Target, a bacterial lipocalin-like domain-containing protein: MITAEDVHGTWRLTAVRAVDASGAPLPDPYGPVPMGRLVLRPDGRMIAMVSDGRTALPPGAVRAYASYCGNYVVEDATLKTLVDAAHLPSMVGTIAVRRLELHDGELSLLPPRQPDGRQHDLRWERAGPA

Starting design, an 87-residue minibinder: MKAQILNLIATVNENIENLKPKAQVNMMSFLVDVLKKDIDKVDEETKKSLEEMLKVAEKIEKILKGGKDEKEFKKLLDELKELYKKN

Computed backbone of the complex, before any changes:
Amino acid sequence: MITAEDVHGTWRLTAVRAVDASGAPLPDPYGPVPMGRLVLRPDGRMIAMVSDGRTALPPGAVRAYASYCGNYVVEDATLKTLVDAAHLPSMVGTIAVRRLELHDGELSLLPPRQPDGRQHDLRWERAGPA
Amino acid sequence: MKAQILNLIATVNENIENLKPKAQVNMMSFLVDVLKKDIDKVDEETKKSLEEMLKVAEKIEKILKGGKDEKEFKKLLDELKELYKKN
């Protein structure tokens, strides 16, 4: 069972994948060059930032971007964060829930499925020593 | 464990007044749940202090869920802040 100790540290975003309700692949939500950082501190604080990292976007496109921070716990292989700041004000005071999978040093954060059944998978690698 | 719990209490003390009612309930309930699960994982002196804070936090949670009395909420939150300062 994944614990908070297993995931402490700083992580670099490597991919964000998406599938629809049937499990069929969707276009990557943060484009072909996602960028981001996830920091999980031993003192219970965390921050995540994810962005479409392309220097230029197609005309009329809005850059995909998400960020939040707060106090977290890890319970039943699930990361739960009481959010106190975020790119969307409506996130403040909510509990952000992400299922954790750790495979060969790659961490996946899996938000709940969206109402339409879409599932995102944010993939991370350690940035520096554990 | 002590640092994780105290940082959570600090976050609640710093932010809860500025939140909408549902978010206030979420924040306080998260704190109460963490305290109930982890209070025995700290030293005895810290545990005694956290027990006092848990009692106050439970009162705040009840007020927030039961139709907020703003004066009582503020009084209890001030009490929680004073207890926190002793740590």

The site is mostly a strand surface. Target V73, L82 and I95 form a hydrophobic patch among the polar and charged N71, E75, K80 and D84, with loop residues P42, D43 and V92 at the margins. The binder lays helix 1 against target D43 and N71, while helix 2 runs from target G93 across the patch to E75. All structures and binding outcomes here are in silico predictions, with designs compared by a model's interface score.

## Trial 1: positions 3 and 8

A3->L and L8->I both sit in helix 1, where A3 grazes target D43 and L8 rests against target N71. Predicted affinity is about the same, so the starting design remains the running best. L3 meets D43 more fully and I8 keeps the N71 contact. Binder F30 gains contact with target K80, while binder T11 stops packing against N71. Isoleucine is probably similar enough to leucine to fill the same space.

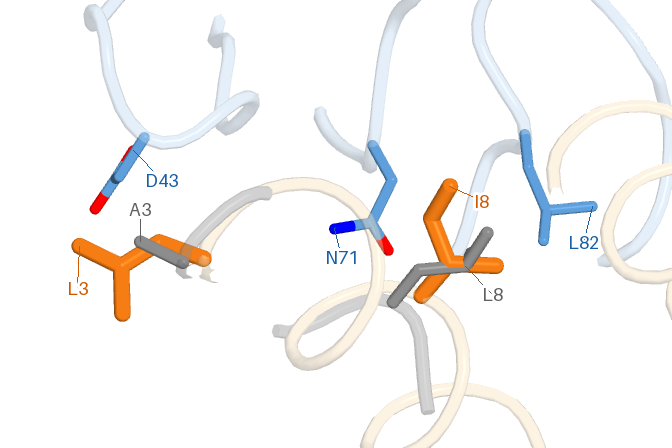
L8->I and A3->L, with old side chains gray, new ones orange, and target D43, N71 and L82 blue. In every panel, a dashed line is a polar contact in that particular model; the text goes by what most predictions agree on, which may be fewer bonds.

## Trial 2: positions 8 and 37

L8->R puts a charge on the residue lying against target N71, and K37->H replaces the helix 2 lysine that forms a salt bridge with target E75. Predicted affinity falls sharply. The variant has no reliable pose from which to read contacts. Partly burying arginine may be costly, and the shorter, mostly neutral histidine is likely a poor partner for glutamate.

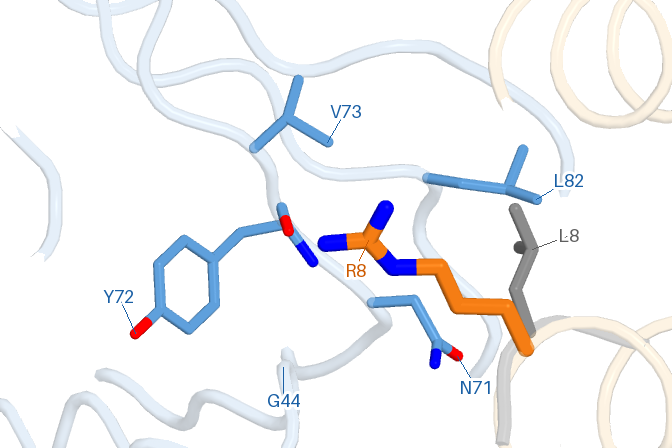
L8->R laid onto the starting design's pose, near target N71, Y72 and V73.

## Trial 3: positions 23 and 30

A23->L and F30->V alter helix 2. A23 sits against target G93, and F30 covers target V73, L82 and I95. The variant is expected to be a much weaker binder, and its placement is uncertain. Leucine may crowd the target backbone, or valine may be too short to span the patch; the pair cannot separate these effects.

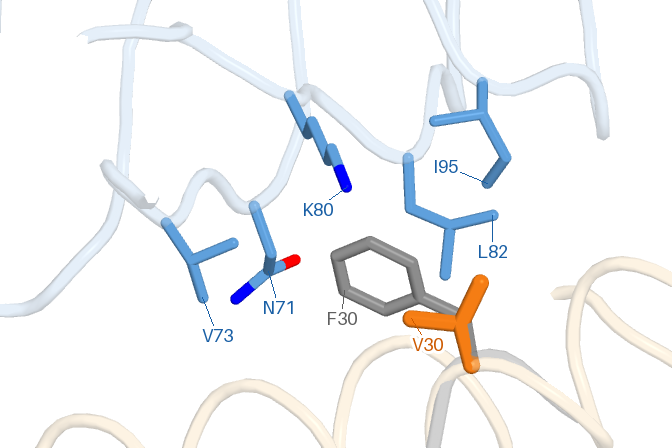
F30->V laid onto the starting design's pose, with target V73, K80, L82 and I95.

## Trial 4: positions 11 and 30

T11->N changes a helix 1 residue that hydrogen-bonds to target N71 and also touches D84. F30->W enlarges the ring over the hydrophobic patch. This design is far inferior by the score, with no dependable bound arrangement. The indole could be too bulky to seat, and asparagine may not reproduce threonine's hydrogen-bond geometry.

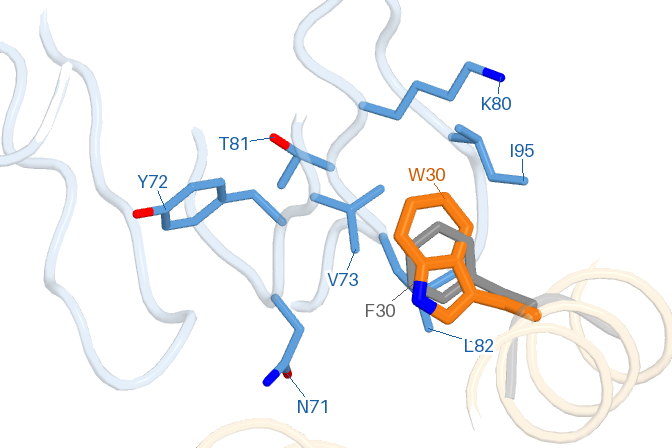
F30->W among target N71, V73, K80, L82 and I95.

## Trial 5: positions 8 and 23

L8->Q and A23->T bring polar groups to the contacts with target N71 and G93, respectively. Predicted affinity is much lower, and the model cannot settle on a pose. Glutamine may give up useful nonpolar packing, while branched threonine may need more room than alanine.

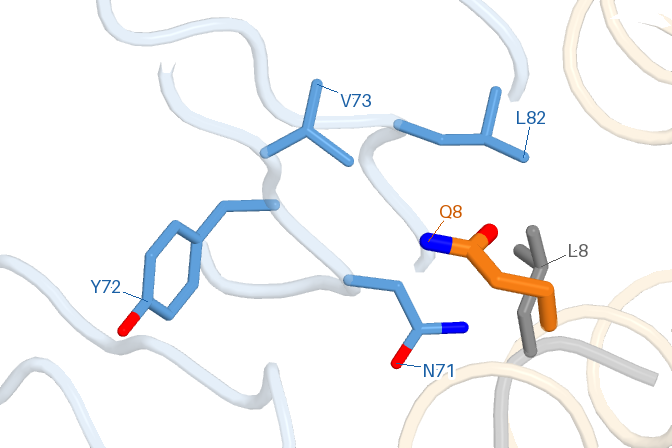
L8->Q beside target N71, Y72, V73 and L82.

## Trial 6: positions 8 and 19

L8->Y replaces the leucine against target N71, and L19->Y changes a loop residue that only brushes target V92. Predicted affinity decreases steeply. Y8 contacts target N71 and V73 and hydrogen-bonds to the Y72 backbone, and Y19 leans on V92, while binder T11 loses target D84. These contacts, mostly gains, do not explain so large a drop.

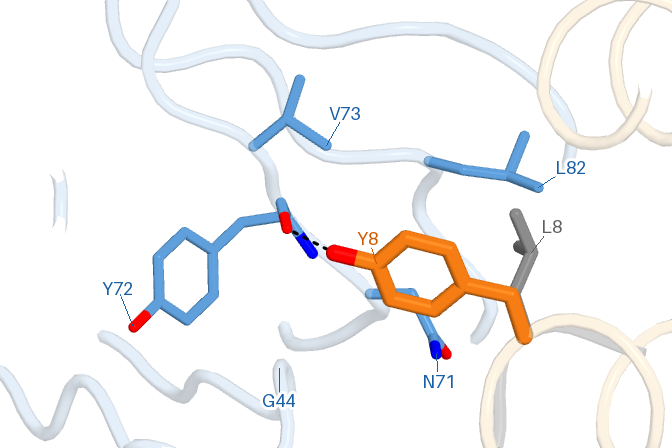
L8->Y with target G44, N71, Y72, V73 and L82.

## Trial 7: positions 23 and 37

A23->L adds bulk against target G93, and K37->Q removes the charge paired with target E75. By the score, the variant is far inferior to the running best. No trustworthy complex emerges. Crowding at one end of helix 2 and a missing salt bridge at the other are both plausible causes.

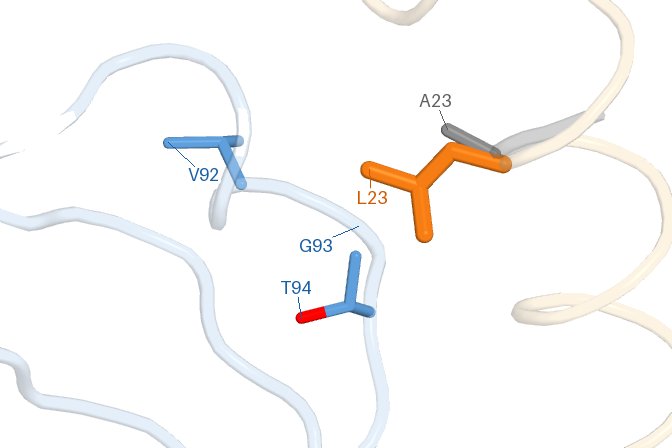
A23->L laid onto the starting design's pose, by target V92, G93 and T94.

## Trial 8: positions 30 and 37

F30->M trades the ring on target V73, L82 and I95 for a flexible chain, and K37->E reverses the charge facing target E75. A large fall in predicted affinity follows, leaving the binding mode unresolved. Glutamate would likely repel E75, and methionine lacks phenylalanine's flat, rigid face.

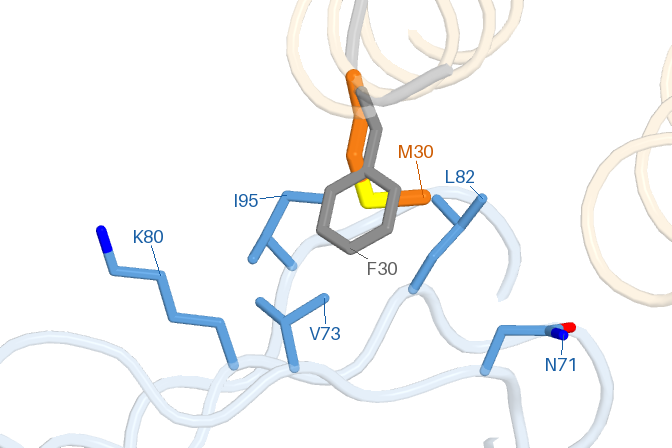
F30->M laid onto the starting design's pose, over target V73, L82 and I95.

## Trial 9: positions 7 and 8

N7->E and L8->M change neighbors in helix 1. N7 hydrogen-bonds to the backbone of target D43, and L8 touches target N71. The model expects a far weaker binder and cannot place it with confidence. Glutamate lacks asparagine's hydrogen-bond donor and brings a negative charge toward D43, which may account for the loss, although methionine could contribute.

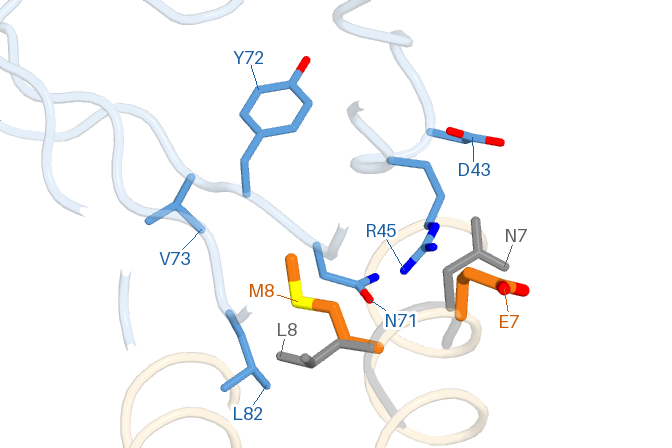
N7->E and L8->M laid onto the starting design's pose, with target D43, R45 and N71.

## Trial 10: positions 4 and 23

Q4->D replaces a helix 1 glutamine that hydrogen-bonds to the backbone of target P42 and lies against D43. A23->G removes the methyl group next to target G93. Predicted affinity is far lower, and no pose is reliable. Aspartate may be repelled by D43, while glycine may cost both packing and helix stability.

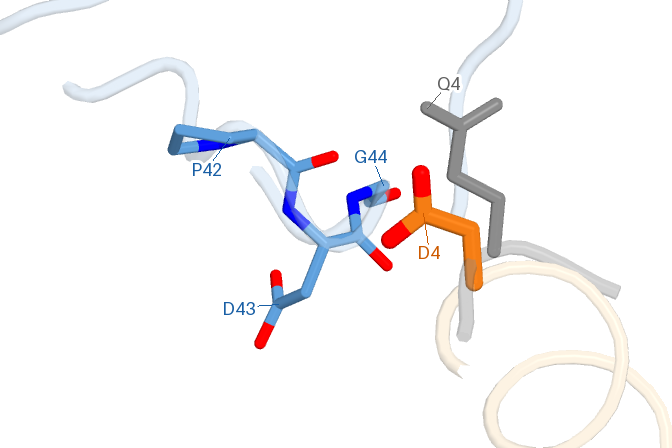
Q4->D laid onto the starting design's pose, next to target P42, D43 and G44.

## Trial 11: positions 7 and 8

N7->H changes the hydrogen-bond partner of the target D43 backbone, and L8->S shrinks the side chain on target N71. Predicted affinity decreases greatly. H7 bonds to the D43 side chain instead and contacts target R45, while S8 hardly reaches N71. Binder F30 loses target V73 and gains N71, binder T11 stops packing against N71, and binder L19 settles on target V92. The space left by leucine may let F30 drift off part of the patch.

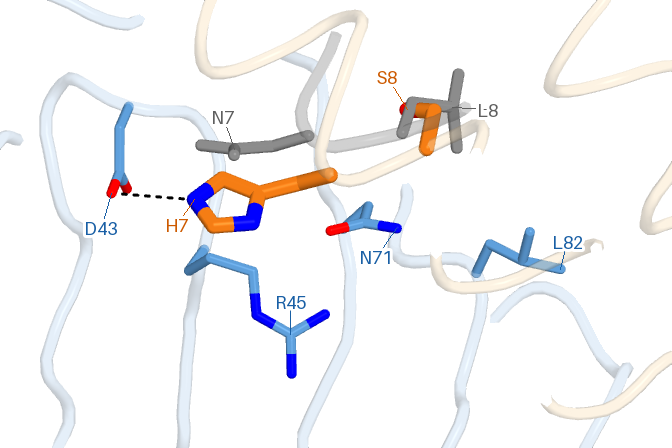
N7->H and L8->S with target D43, R45, N71 and L82.

## Trial 12: positions 3 and 7

A3->G trims a residue that skims target D43, and N7->E replaces the amide bonded to that residue's backbone. The result is much inferior by the score, and its position on the target is uncertain. This echoes trial 9 and casts suspicion on the shared glutamate, though glycine may also loosen helix 1.

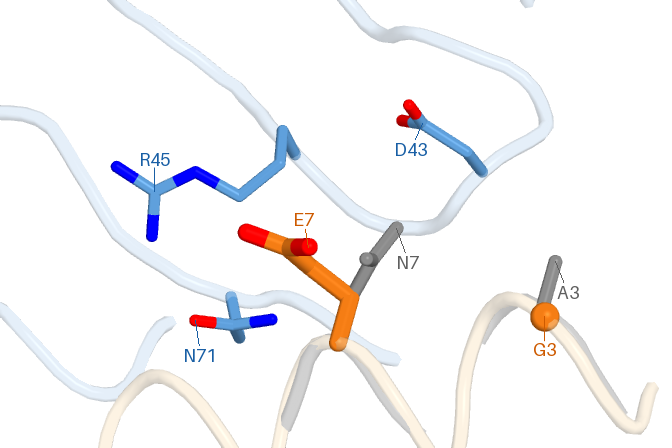
N7->E and A3->G laid onto the starting design's pose, near target D43, R45 and N71.

## Trial 13: positions 3 and 27

A3->R lengthens the residue at the edge of target D43, and M27->D puts an acid where helix 2 meets target L82. Predicted affinity is essentially unchanged, and neither mutation is kept. R3 lies against D43 but also near the like-charged target R41. D27 still touches L82, and binder T11 loses target D84. Both positions seem tolerant, unless opposing effects cancel.

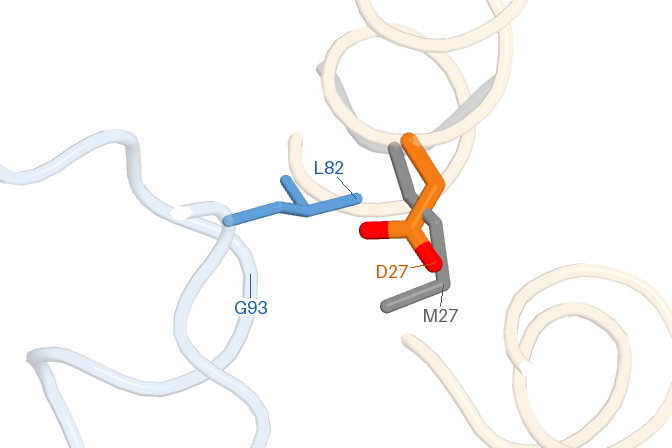
M27->D beside target L82 and G93.

## Trial 14: positions 28 and 52

M28->I is in helix 2 and E52->K in helix 3, and neither original residue makes steady contact with the target. Predicted affinity rises, and this variant becomes the running best, carrying both mutations forward. I28 and K52 make no steady contact either, so the interface does not explain the gain. An indirect effect through helix packing or overall charge is possible.

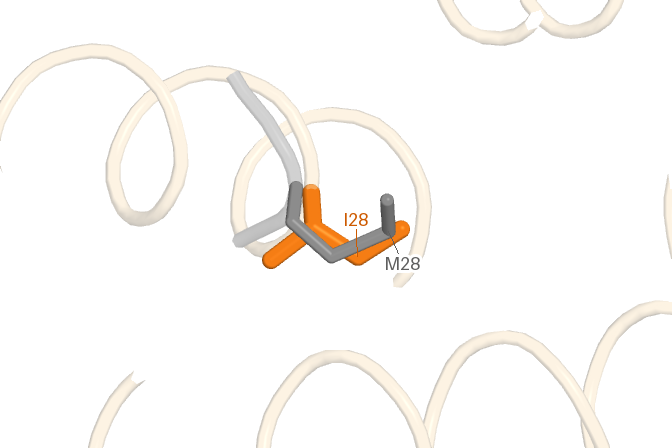
M28->I, with no target residue close enough to be drawn.

## Trial 15: positions 4 and 38

Q4->I puts a hydrophobic side chain in place of the glutamine that bonds to the target P42 backbone and touches D43. D38->N neutralizes a helix 2 residue with no steady target contact. The variant is superior by the score, and both mutations join the running best.

I4 gives up the hydrogen bond and nestles against target D43 and G44. Binder V34 now reaches target V73, and binder K37 comes near the like-charged target K80. Close nonpolar packing may be worth more here than a hydrogen bond that competes with water, but N38 could share the credit.

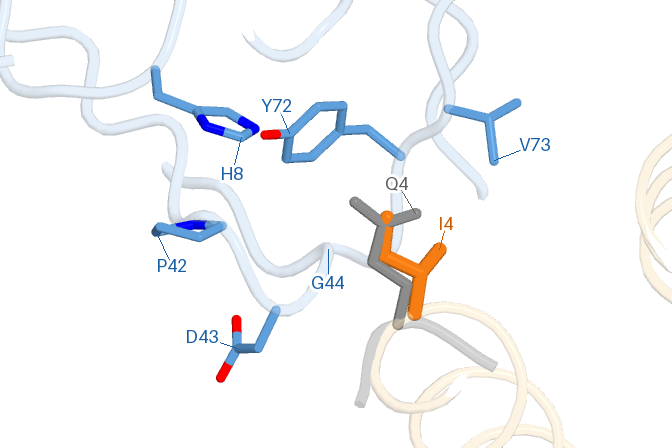
Q4->I with target P42, D43, G44, Y72 and V73.

## Trial 16: positions 26 and 30

N26->Y replaces the helix 2 asparagine that hydrogen-bonds to the target G93 backbone. F30->Y adds a hydroxyl to a ring that, in the running best, contacts target V73, K80, L82 and I95. Predicted affinity falls a long way. Y26 loses the hydrogen bond and only grazes G93 and I95. Y30 bonds to the backbones of target N71 and K80 and keeps its other contacts except V73. The new bonds may not repay the cost of burying a hydroxyl, and the lost bond to G93 may matter as much.

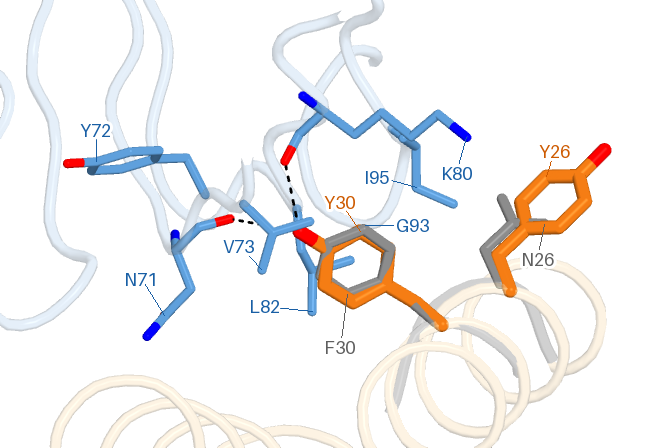
F30->Y and N26->Y with target N71, V73, K80, L82, G93 and I95.

## Trial 17: positions 30 and 37

F30->L puts a smaller aliphatic group on the hydrophobic patch. K37->Y removes the lysine that pairs with target E75 and sits near target K80. This is expected to be a much weaker binder than the running best, and no convincing pose is found. Any relief of repulsion from K80 is probably outweighed by thinner coverage of the patch, loss of the salt bridge, or both.

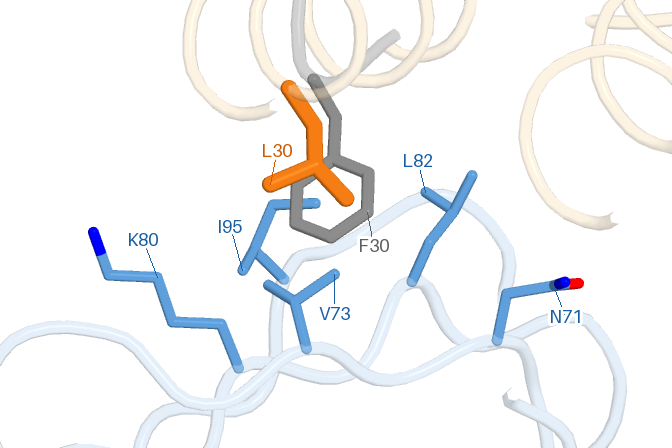
F30->L among target N71, V73, K80, L82 and I95.

## The overall best

The best design comes from trial 15 and carries Q4->I, M28->I, D38->N and E52->K. Its predicted affinity is higher than that of the start, and its interface is modelled with confidence.

Final sequence: MKAIILNLIATVNENIENLKPKAQVNMISFLVDVLKKNIDKVDEETKKSLEKMLKVAEKIEKILKGGKDEKEFKKLLDELKELYKKN

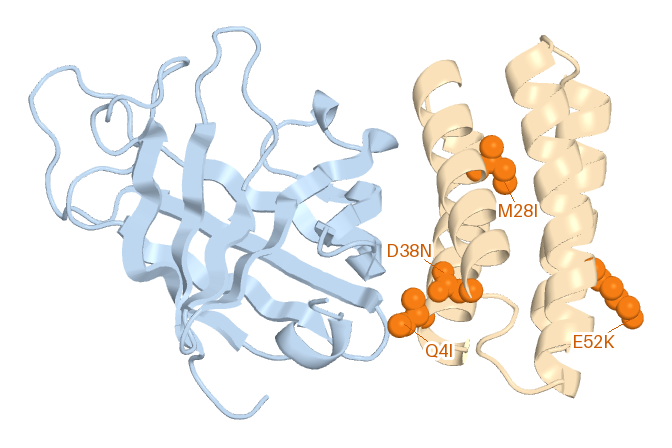
The whole final complex, with the target pale blue, the binder pale orange, and side chains that differ from the start as orange spheres.

## What the predictions favor

Every trial pairs two mutations, so preferences at single positions are inferences. On helix 2, the predictions favor phenylalanine at binder position 30, covering target V73, K80, L82 and I95, with binder V34 also on V73. Variants with valine, leucine, methionine, tyrosine or tryptophan at 30 all fare much worse. Toward target G93, they favor a small alanine at 23 and an asparagine at 26 that bonds to the backbone. At the other end they favor lysine at 37, paired with target E75, even though binder D33 lies near E75 and the lysine near target K80.

On helix 1, the favored pattern is a branched aliphatic residue, leucine or isoleucine, at 8 against target N71, with threonine at 11 bonding to N71 and asparagine at 7 bonding to the target D43 backbone. Isoleucine at 4 appears to suit target D43 and G44. Binder positions 3 and 27 seem more permissive, and changes outside the interface can raise predicted affinity.

The predictions argue against acids at binder positions 4 and 7 near target D43, against removing or reversing the charge at 37, and against resizing 23 or 30. They also give no reason to chase extra hydrogen bonds with tyrosine at 8 or 30: those bonds form in the models, yet the designs carrying them are expected to bind far more weakly.